Nanobody changes against an SP-RING-type domain-containing protein

Target, a metazoan SP-RING-type domain-containing protein: KRWFQSNNDDSIQQTGILVSLKCPITFKRIQLPARGADCKHIQCFDLQSYLQLNCDRGTWRCPVCNNSAQLEGLEVDQYIWGILSGVNNNKMEVEEITIDPSANWKAHSRETDEEASLSSF

Starting nanobody, numbered sequentially along the chain: QVQLVESGGGLVQAGGSLRLSCAASGSTPNTLFVGWYRQAPGKQRELVAAIIKKVIIVYADSVKGRFTLSRDNAKNTVYLQMNSLKPEDTAVYYCNVLRSGEYWGQGTQVTVSS

Folding the sequences together gives this model.
């Protein structure tokens, strides 16, 4: 799910995490968001793109964190999938979102760049 | 080569059920992904259910609890059982298979009347 407290910000309490709706493999909208079981990040990649990348000659490594993400350990993120479905159904032009510790989300506003001052990546 | 044949679509009243079939002809070793997509008029094609490898089955929230994937390995066939159908389930349903290449069926129309 969301791992706000699981890793990289021990010294700073996070108020929100910036998450891309684009696959890091294709730079296109994620269709089916997935992670490996050992991934320590909210960011997802597109499952079918990942399978296609690795089916012939792949190392089966997460494109976000480079941890092993073997096929048997892949997990679909139902929360992000629901967000993507909603964005698609409303034909929203949203490329990034912010997720808070209560699992609420909002579209990242490009016009103000207020999220650029947050501690999220 | 893999050829996919979908069947089981049709017209059904709301609350009814249909079972879609996707039969694969030819050899299908090392299939990584079998998915059912649907596309309503004027909308983008969306994934509704998939089986990854042989173990992981996922459903879109809009169909969870109502649709069930199953597989008959002897017949090389994947089934989508659709229960409690709603008018918003009306769409062309496509079978999609991924192994070394990507394969799509022709699509089967499902129409749910209110």
């Amino acid at each position: 799910k969301r791992w706000f407290q699981s890793n990289n910000d021990d010294s700073i309490q996070q108020t929100g995490i910036l998450v891309s709706l684009k696959c890091p493999i294709t730079f296109k909208r994620i269709q089916l968001p997935a992670r490996g079981a050992d991934c320590k990040h909210i960011q997802c990649f597109d499952l079918q793109s990942y399978l296609q990348l690795n089916c012939d000659r792949g190392t089966w490594r997460c494109p976000v964190c480079n941890n092993s993400a073997q096929l048997e350990g892949l997990e679909v993120d139902q929360y992000i999938w629901g967000i993507l479905s909603g964005v698609n159904n409303n034909k929203m032009e949203v490329e990034e979102i912010t997720i808070d510790p209560s699992a609420n989300w909002k579209a990242h506003s490009r016009e103000t760049d207020e999220e650029a001052s947050l501690s999220s990546f | 080569q893999v050829q996919l044949v979908e069947s089981g679509g049709g017209l059904v009243q709301a609350g009814g059920s249909l079972r879609l079939s996707c039969a694969a002809s030819g050899s299908t070793p090392n299939t990584l992904f079998v998915g059912w997509y649907r596309q309503a008029p004027g909308k983008q094609r969306e994934l509704v259910a998939a089986i990854i490898k042989k173990v992981i089955i996922v459903y879109a929230d809009s169909v969870k609890g109502r649709f069930t994937l199953s597989r008959d390995n002897a017949k090389n066939t994947v089934y989508l059982q659709m229960n409690s159908l709603k008018p918003e389930d009306t769409a062309v349903y496509y079978c999609n298979v991924l192994r070394s290449g990507e394969y799509w069926g022709q699509g089967t129309q499902v129409t749910v009347s209110s």

All structures and binding effects described here are computed, and none has been measured.

How does F33Y/Y59A/L98Y compare with the reference, the best design so far, which here is the starting nanobody? The modelled interaction gets much weaker, and no reliable pose emerges. In the reference, F33 in CDR1 and L98 in CDR3 both rest on target L51, while Y59 in CDR2 hydrogen-bonds through its backbone to target Q78. Tyrosines may be too large or polar beside that leucine, but no single change can be blamed.

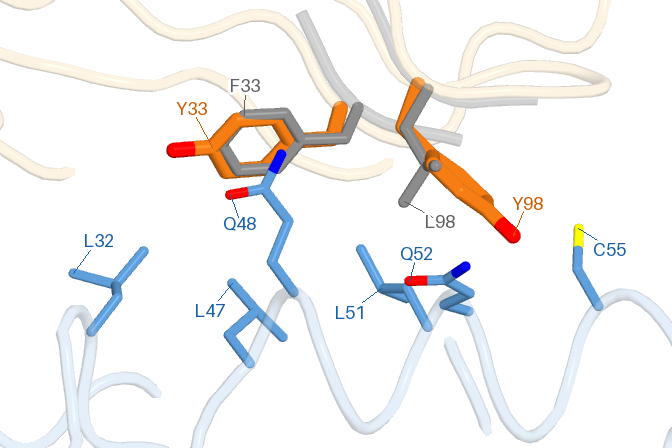
F33Y and L98Y near target Q48 and L51, with old side chains gray, new ones orange and target residues blue. In every panel, a dashed line is a polar contact in that particular model; some don't hold up in repeat predictions, and the text doesn't count them.

What does S100K/G101N/E102N do in CDR3? It is predicted to be helpful and becomes the reference. The old residues made little contact. Now K100 forms a salt bridge with target D56 and a backbone hydrogen bond to Q52, N102 hydrogen-bonds to target Q48, and N101 brushes target Q52. Pairing lysine with an acid and amide with amide plausibly explains the gain.

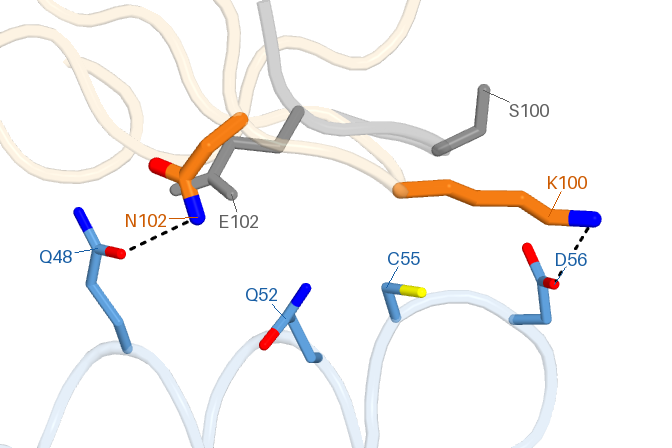
S100K and E102N with target Q48, Q52, C55 and D56.

What follows from F33L/I52V/Y59F? The mutant is predicted to be harmless but no better, so the reference stays. The pose shifts: L33 keeps target L51 and picks up L71, V52 in CDR2 trades target L47 for L71, and F59 loses the bond to target Q78. New hydrophobic contacts may offset those lost.

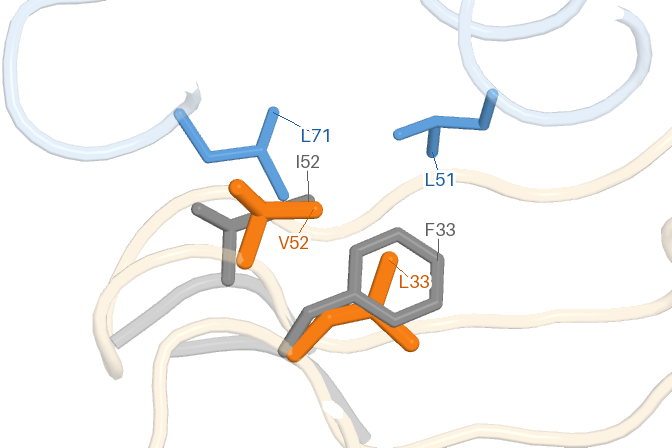
F33L and I52V with target L51 and L71, the old binder overlaid on the new pose.

How does I52F/L98Q/N102Q fare? The modelled interaction weakens greatly, and the nanobody sits differently. F52 spreads over target L47, L71 and L74, but Q98 leaves target Q48, L51 and Q52 for L71, and Q102 lacks the bond to Q48. Broader packing at one position apparently cannot make up for displacing CDR3.

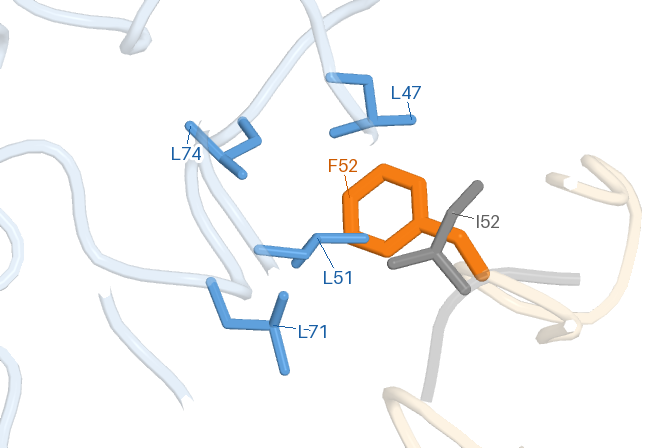
I52F with target L47, L51, L71 and L74.

What is the effect of F33V/Y59R/N102Q? It is predicted to be very harmful. In an altered pose, V33 only grazes target L51 and L71, and the bonds from positions 59 and 102 to target Q78 and Q48 disappear. Valine may be too short to replace a ring that covered target L47, Q48 and L51.

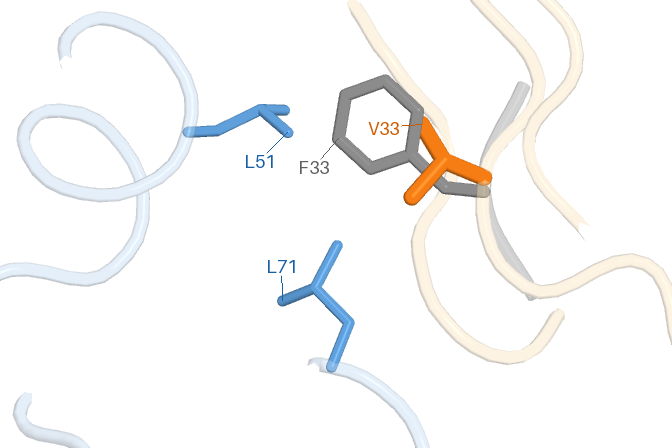
F33V with target L51 and L71, the old binder superimposed on the new pose.

What happens with I52V/K53G/V58I in CDR2? The modelled interaction gets stronger, making this the reference. I58 lies against target W81 as well as V76, and K100 gains contact with target C55. However, V52 and G53 loosen their predecessors' contacts with target L47 and L71, so the contacts explain the gain only in part.

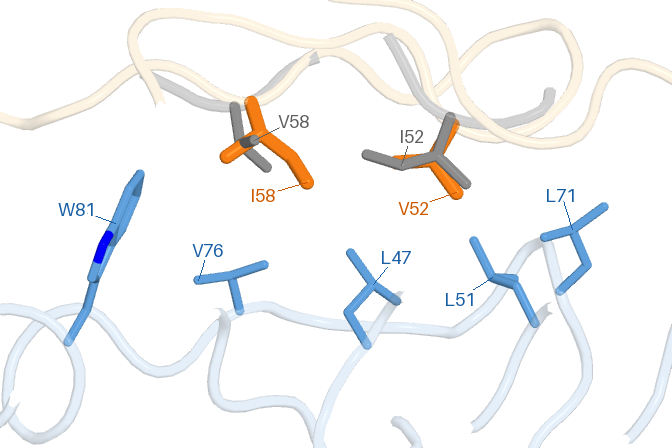
V58I and I52V with target L47, L51, L71, V76 and W81.

How does L32P/F33Y/L98E turn out? Predicted binding is far weaker, with no dependable pose. All the replaced residues packed against target L51. Proline restricts the CDR1 backbone, tyrosine adds a hydroxyl and glutamate brings a charge, any of which could disturb this hydrophobic contact.

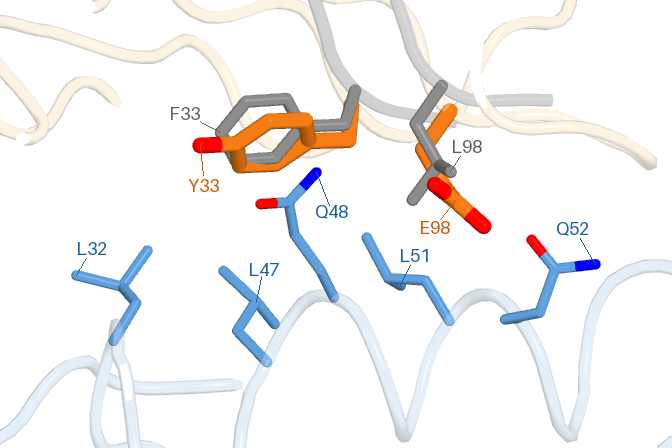
F33Y and L98E with target L32, L47, Q48, L51 and Q52.

What does L98S/K100Q/N102Y do? The modelled interaction gets weaker. S98 hydrogen-bonds to target Q48 but gives up leucine's packing on L51 and Q52. Q100 replaces the salt bridge to target D56 with a neutral hydrogen bond, and Y102 leans on target Q48 without bonding to it. The new polar contacts seem not to repay these losses.

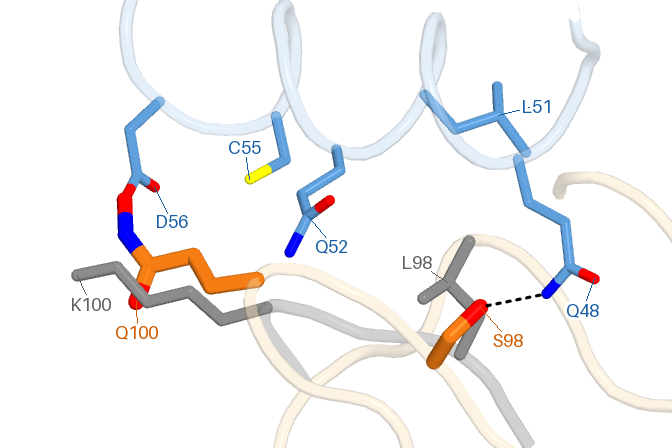
K100Q and L98S with target Q48, L51, Q52, C55 and D56.

Where does R99T/K100S/N102Q leave the design? Predicted binding is about unchanged, and the reference stands. Position 99 makes little contact either way, and Q102 keeps the hydrogen bond to target Q48. S100 loses the salt bridge to target D56, which suggests that this pairing is dispensable, at least alongside these changes.

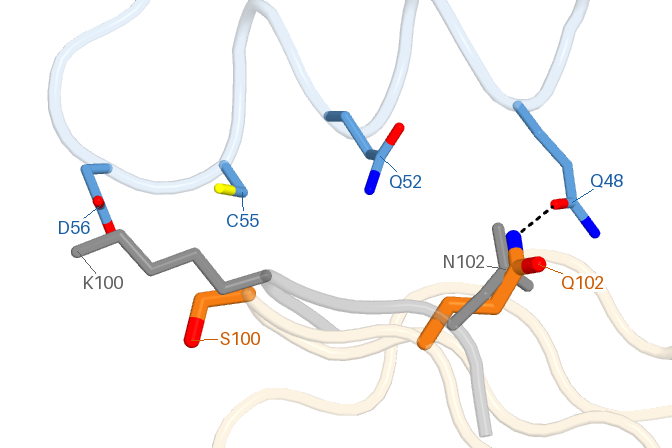
K100S and N102Q with target Q48, Q52, C55 and D56.

What comes of G53D/Y59F/L98F? The mutant is predicted to be very harmful. F59 keeps the backbone bond to target Q78, but F98 loses target L51, and framework Y37 no longer bonds to target Q48. D53 also sets a charge against hydrophobic target L71. That charge or a poorly fitting ring at 98 could be responsible.

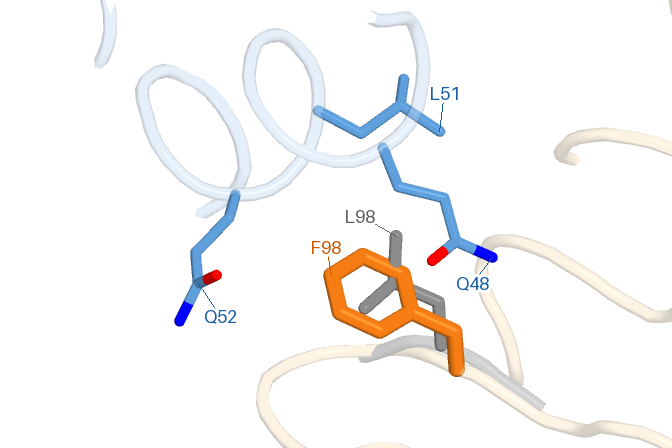
L98F with target Q48, L51 and Q52.

How does L32I/G53S/K100Y compare? The modelled interaction weakens. I32 adds target W60 and L71 to its contacts, and S53 also meets L71. Yet Y100 cannot form a salt bridge with target D56, and F33 slips off target L47. Since serine at 100 was tolerated, the missing charge is probably not the whole explanation.

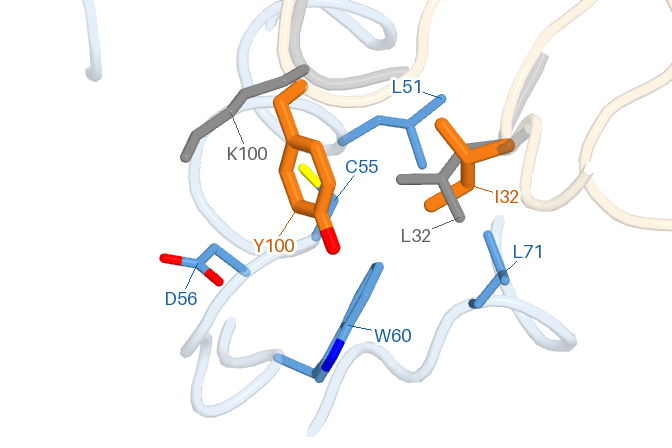
L32I and K100Y with target L51, C55, D56, W60 and L71.

What is the result of L32F/I58V/R99I? It is predicted to be harmful. F32 reaches target W60 and L71 but leaves L51, V58 loses target W81, and I99 remains peripheral. The nanobody's L98 also loses its packing on target Q48. The larger ring at 32 may nudge its neighbours out of place.

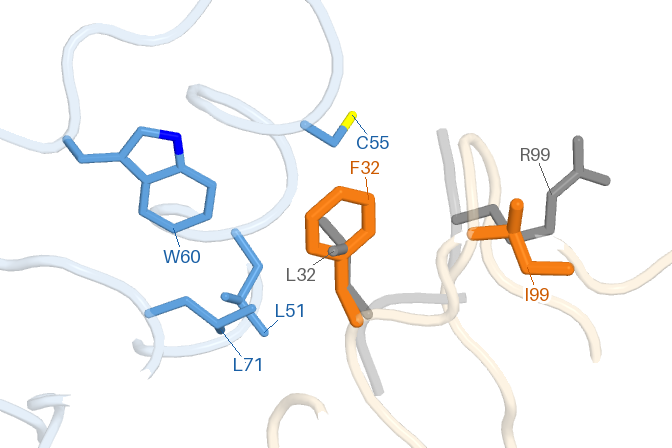
L32F and R99I with target L51, C55, W60 and L71.

What about V52I/V55S/I58V? The modelled interaction strengthens, and this mutant becomes the reference. I52 again packs against target L47, V58 holds both target V76 and W81, and framework D61 gains a hydrogen bond to target Q78, though K100 loses its backbone bond to target Q52. S55 makes no lasting contact. With 52 and 58 restored, the net CDR2 changes are K53G/V55S, whose predicted benefit may come indirectly through loop shape.

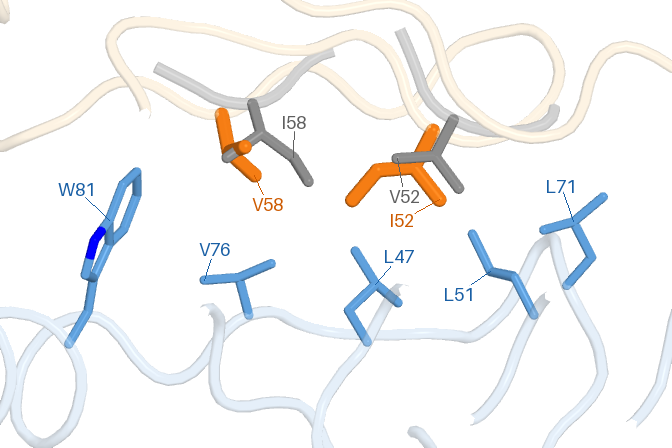
I58V and V52I with target L47, L51, L71, V76 and W81.

How does I56T/V58T/N96L perform? Predicted binding drops sharply. In CDR2, T56 retreats from target E72, and T58 bonds to target Q78 but loses W81, while D61 loses its own bond to Q78. In CDR3, L96 cannot make asparagine's hydrogen bond to target Q48. Swapping polar and hydrophobic character seems a poor match for these sites.

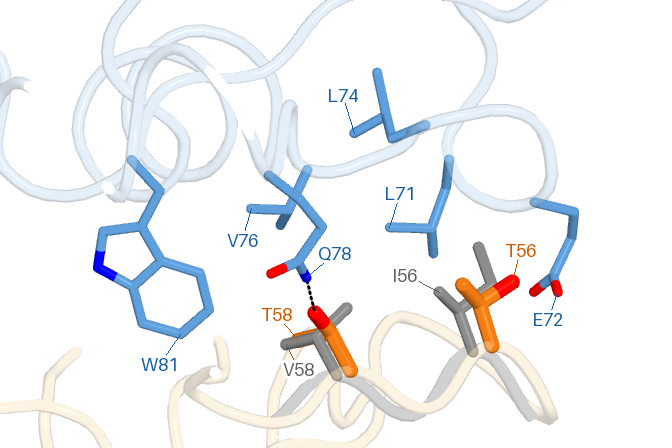
V58T and I56T with target L71, E72, L74, V76, Q78 and W81.

What does L32Y/I52K/Y59F bring? The modelled interaction is much weaker, and no pose can be trusted. Lysine puts a charge where isoleucine met target L47, and tyrosine puts a bulky ring where leucine met target L51 and C55. These look likelier causes than Y59F, which an earlier mutant tolerated.

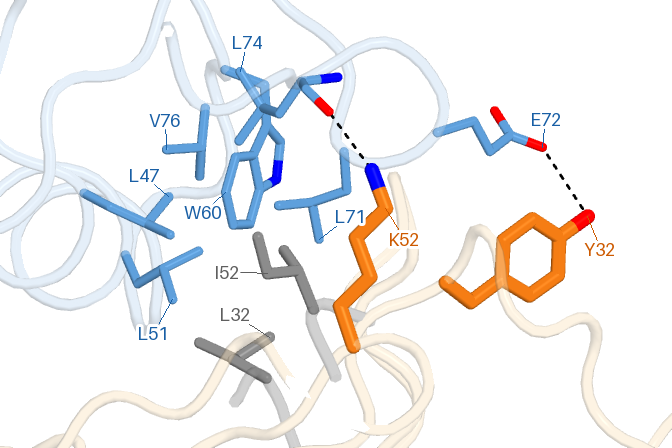
I52K and L32Y with target L47, L51, W60 and L71.

What happens with G53L/Y59G/N102L? It is predicted to be very harmful, leaving no reliable pose. L102 lacks the amide that bonded to target Q48. Adding bulk at 53, near target L71, and flexibility at 59, whose backbone bonded to target Q78, might also distort CDR2.

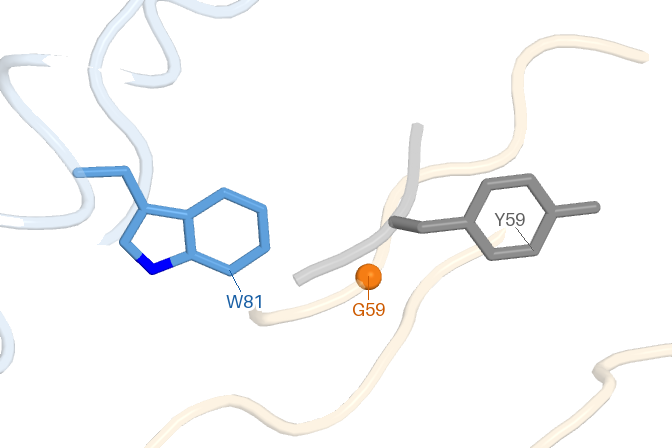
Y59G with target W81.

How does L32V/I52F/V58I fare? The modelled interaction gets far weaker as the pose changes. V32 loses target L51 and C55, F52 extends to target L74 and V76, and I58 moves from target V76 and W81 to L32, L47 and Q48. Both mutants carrying F52 bind in a shifted pose in the models, hinting that the ring is too large.

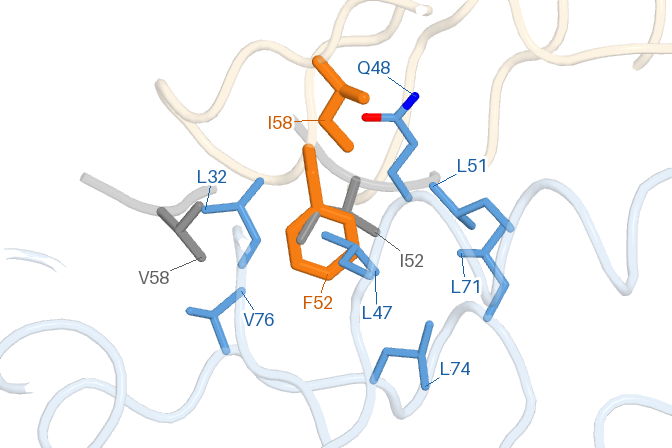
I52F and V58I with target L47, Q48, L74 and V76.

What is the outcome of G53Q/Y59N/K100R? Predicted binding weakens greatly. R100 preserves the salt bridge with target D56, and Q53 touches target L71, but N59 and D61 no longer bond to target Q78. Disruption around CDR2 is the likelier cause, and a backbone bond may still depend on the side chain that positions it.

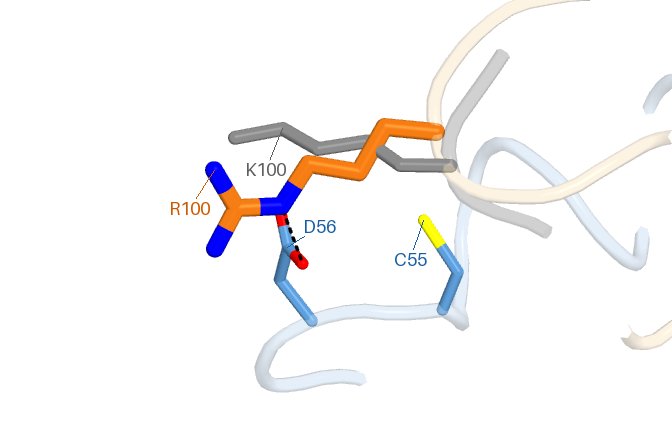
K100R with target C55 and D56.

The best design overall comes from V52I/V55S/I58V and differs from the start by K53G/V55S/S100K/G101N/E102N. Its predicted binding is far stronger than the start's, and its interface is modelled with confidence.

Final nanobody: QVQLVESGGGLVQAGGSLRLSCAASGSTPNTLFVGWYRQAPGKQRELVAAIIGKSIIVYADSVKGRFTLSRDNAKNTVYLQMNSLKPEDTAVYYCNVLRKNNYWGQGTQVTVSS

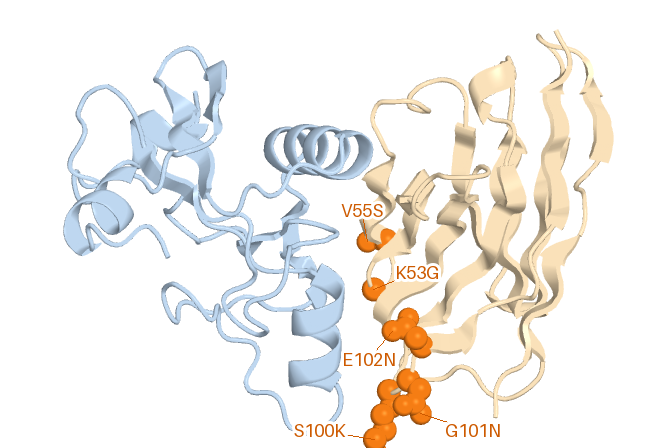
The whole final complex, with the target pale blue, the nanobody pale orange and side chains that differ from the start as orange spheres.

The predictions favor close-fitting hydrophobic side chains over the target's helical L47 and L51, supplied by nanobody L32, F33, I52 and L98. Target V76 and W81 suit valine or isoleucine at 58, with framework L47 and A60 also covering W81. Target Q48 calls for hydrogen-bonding partners, namely Y37, N96 and an amide at 102, while target Q78 is held by the Y59 backbone and D61. Lysine at 100 complements target D56 but appears optional, and glycine is the favored residue at 53.

The predictions disfavor larger rings at 32, 52 and 98, tyrosine at 33, polar or charged replacements in the hydrophobic contacts, leucine at 96 or 102, and non-aromatic residues at 59. Because every mutant combines several changes, these preferences for individual positions remain inferences.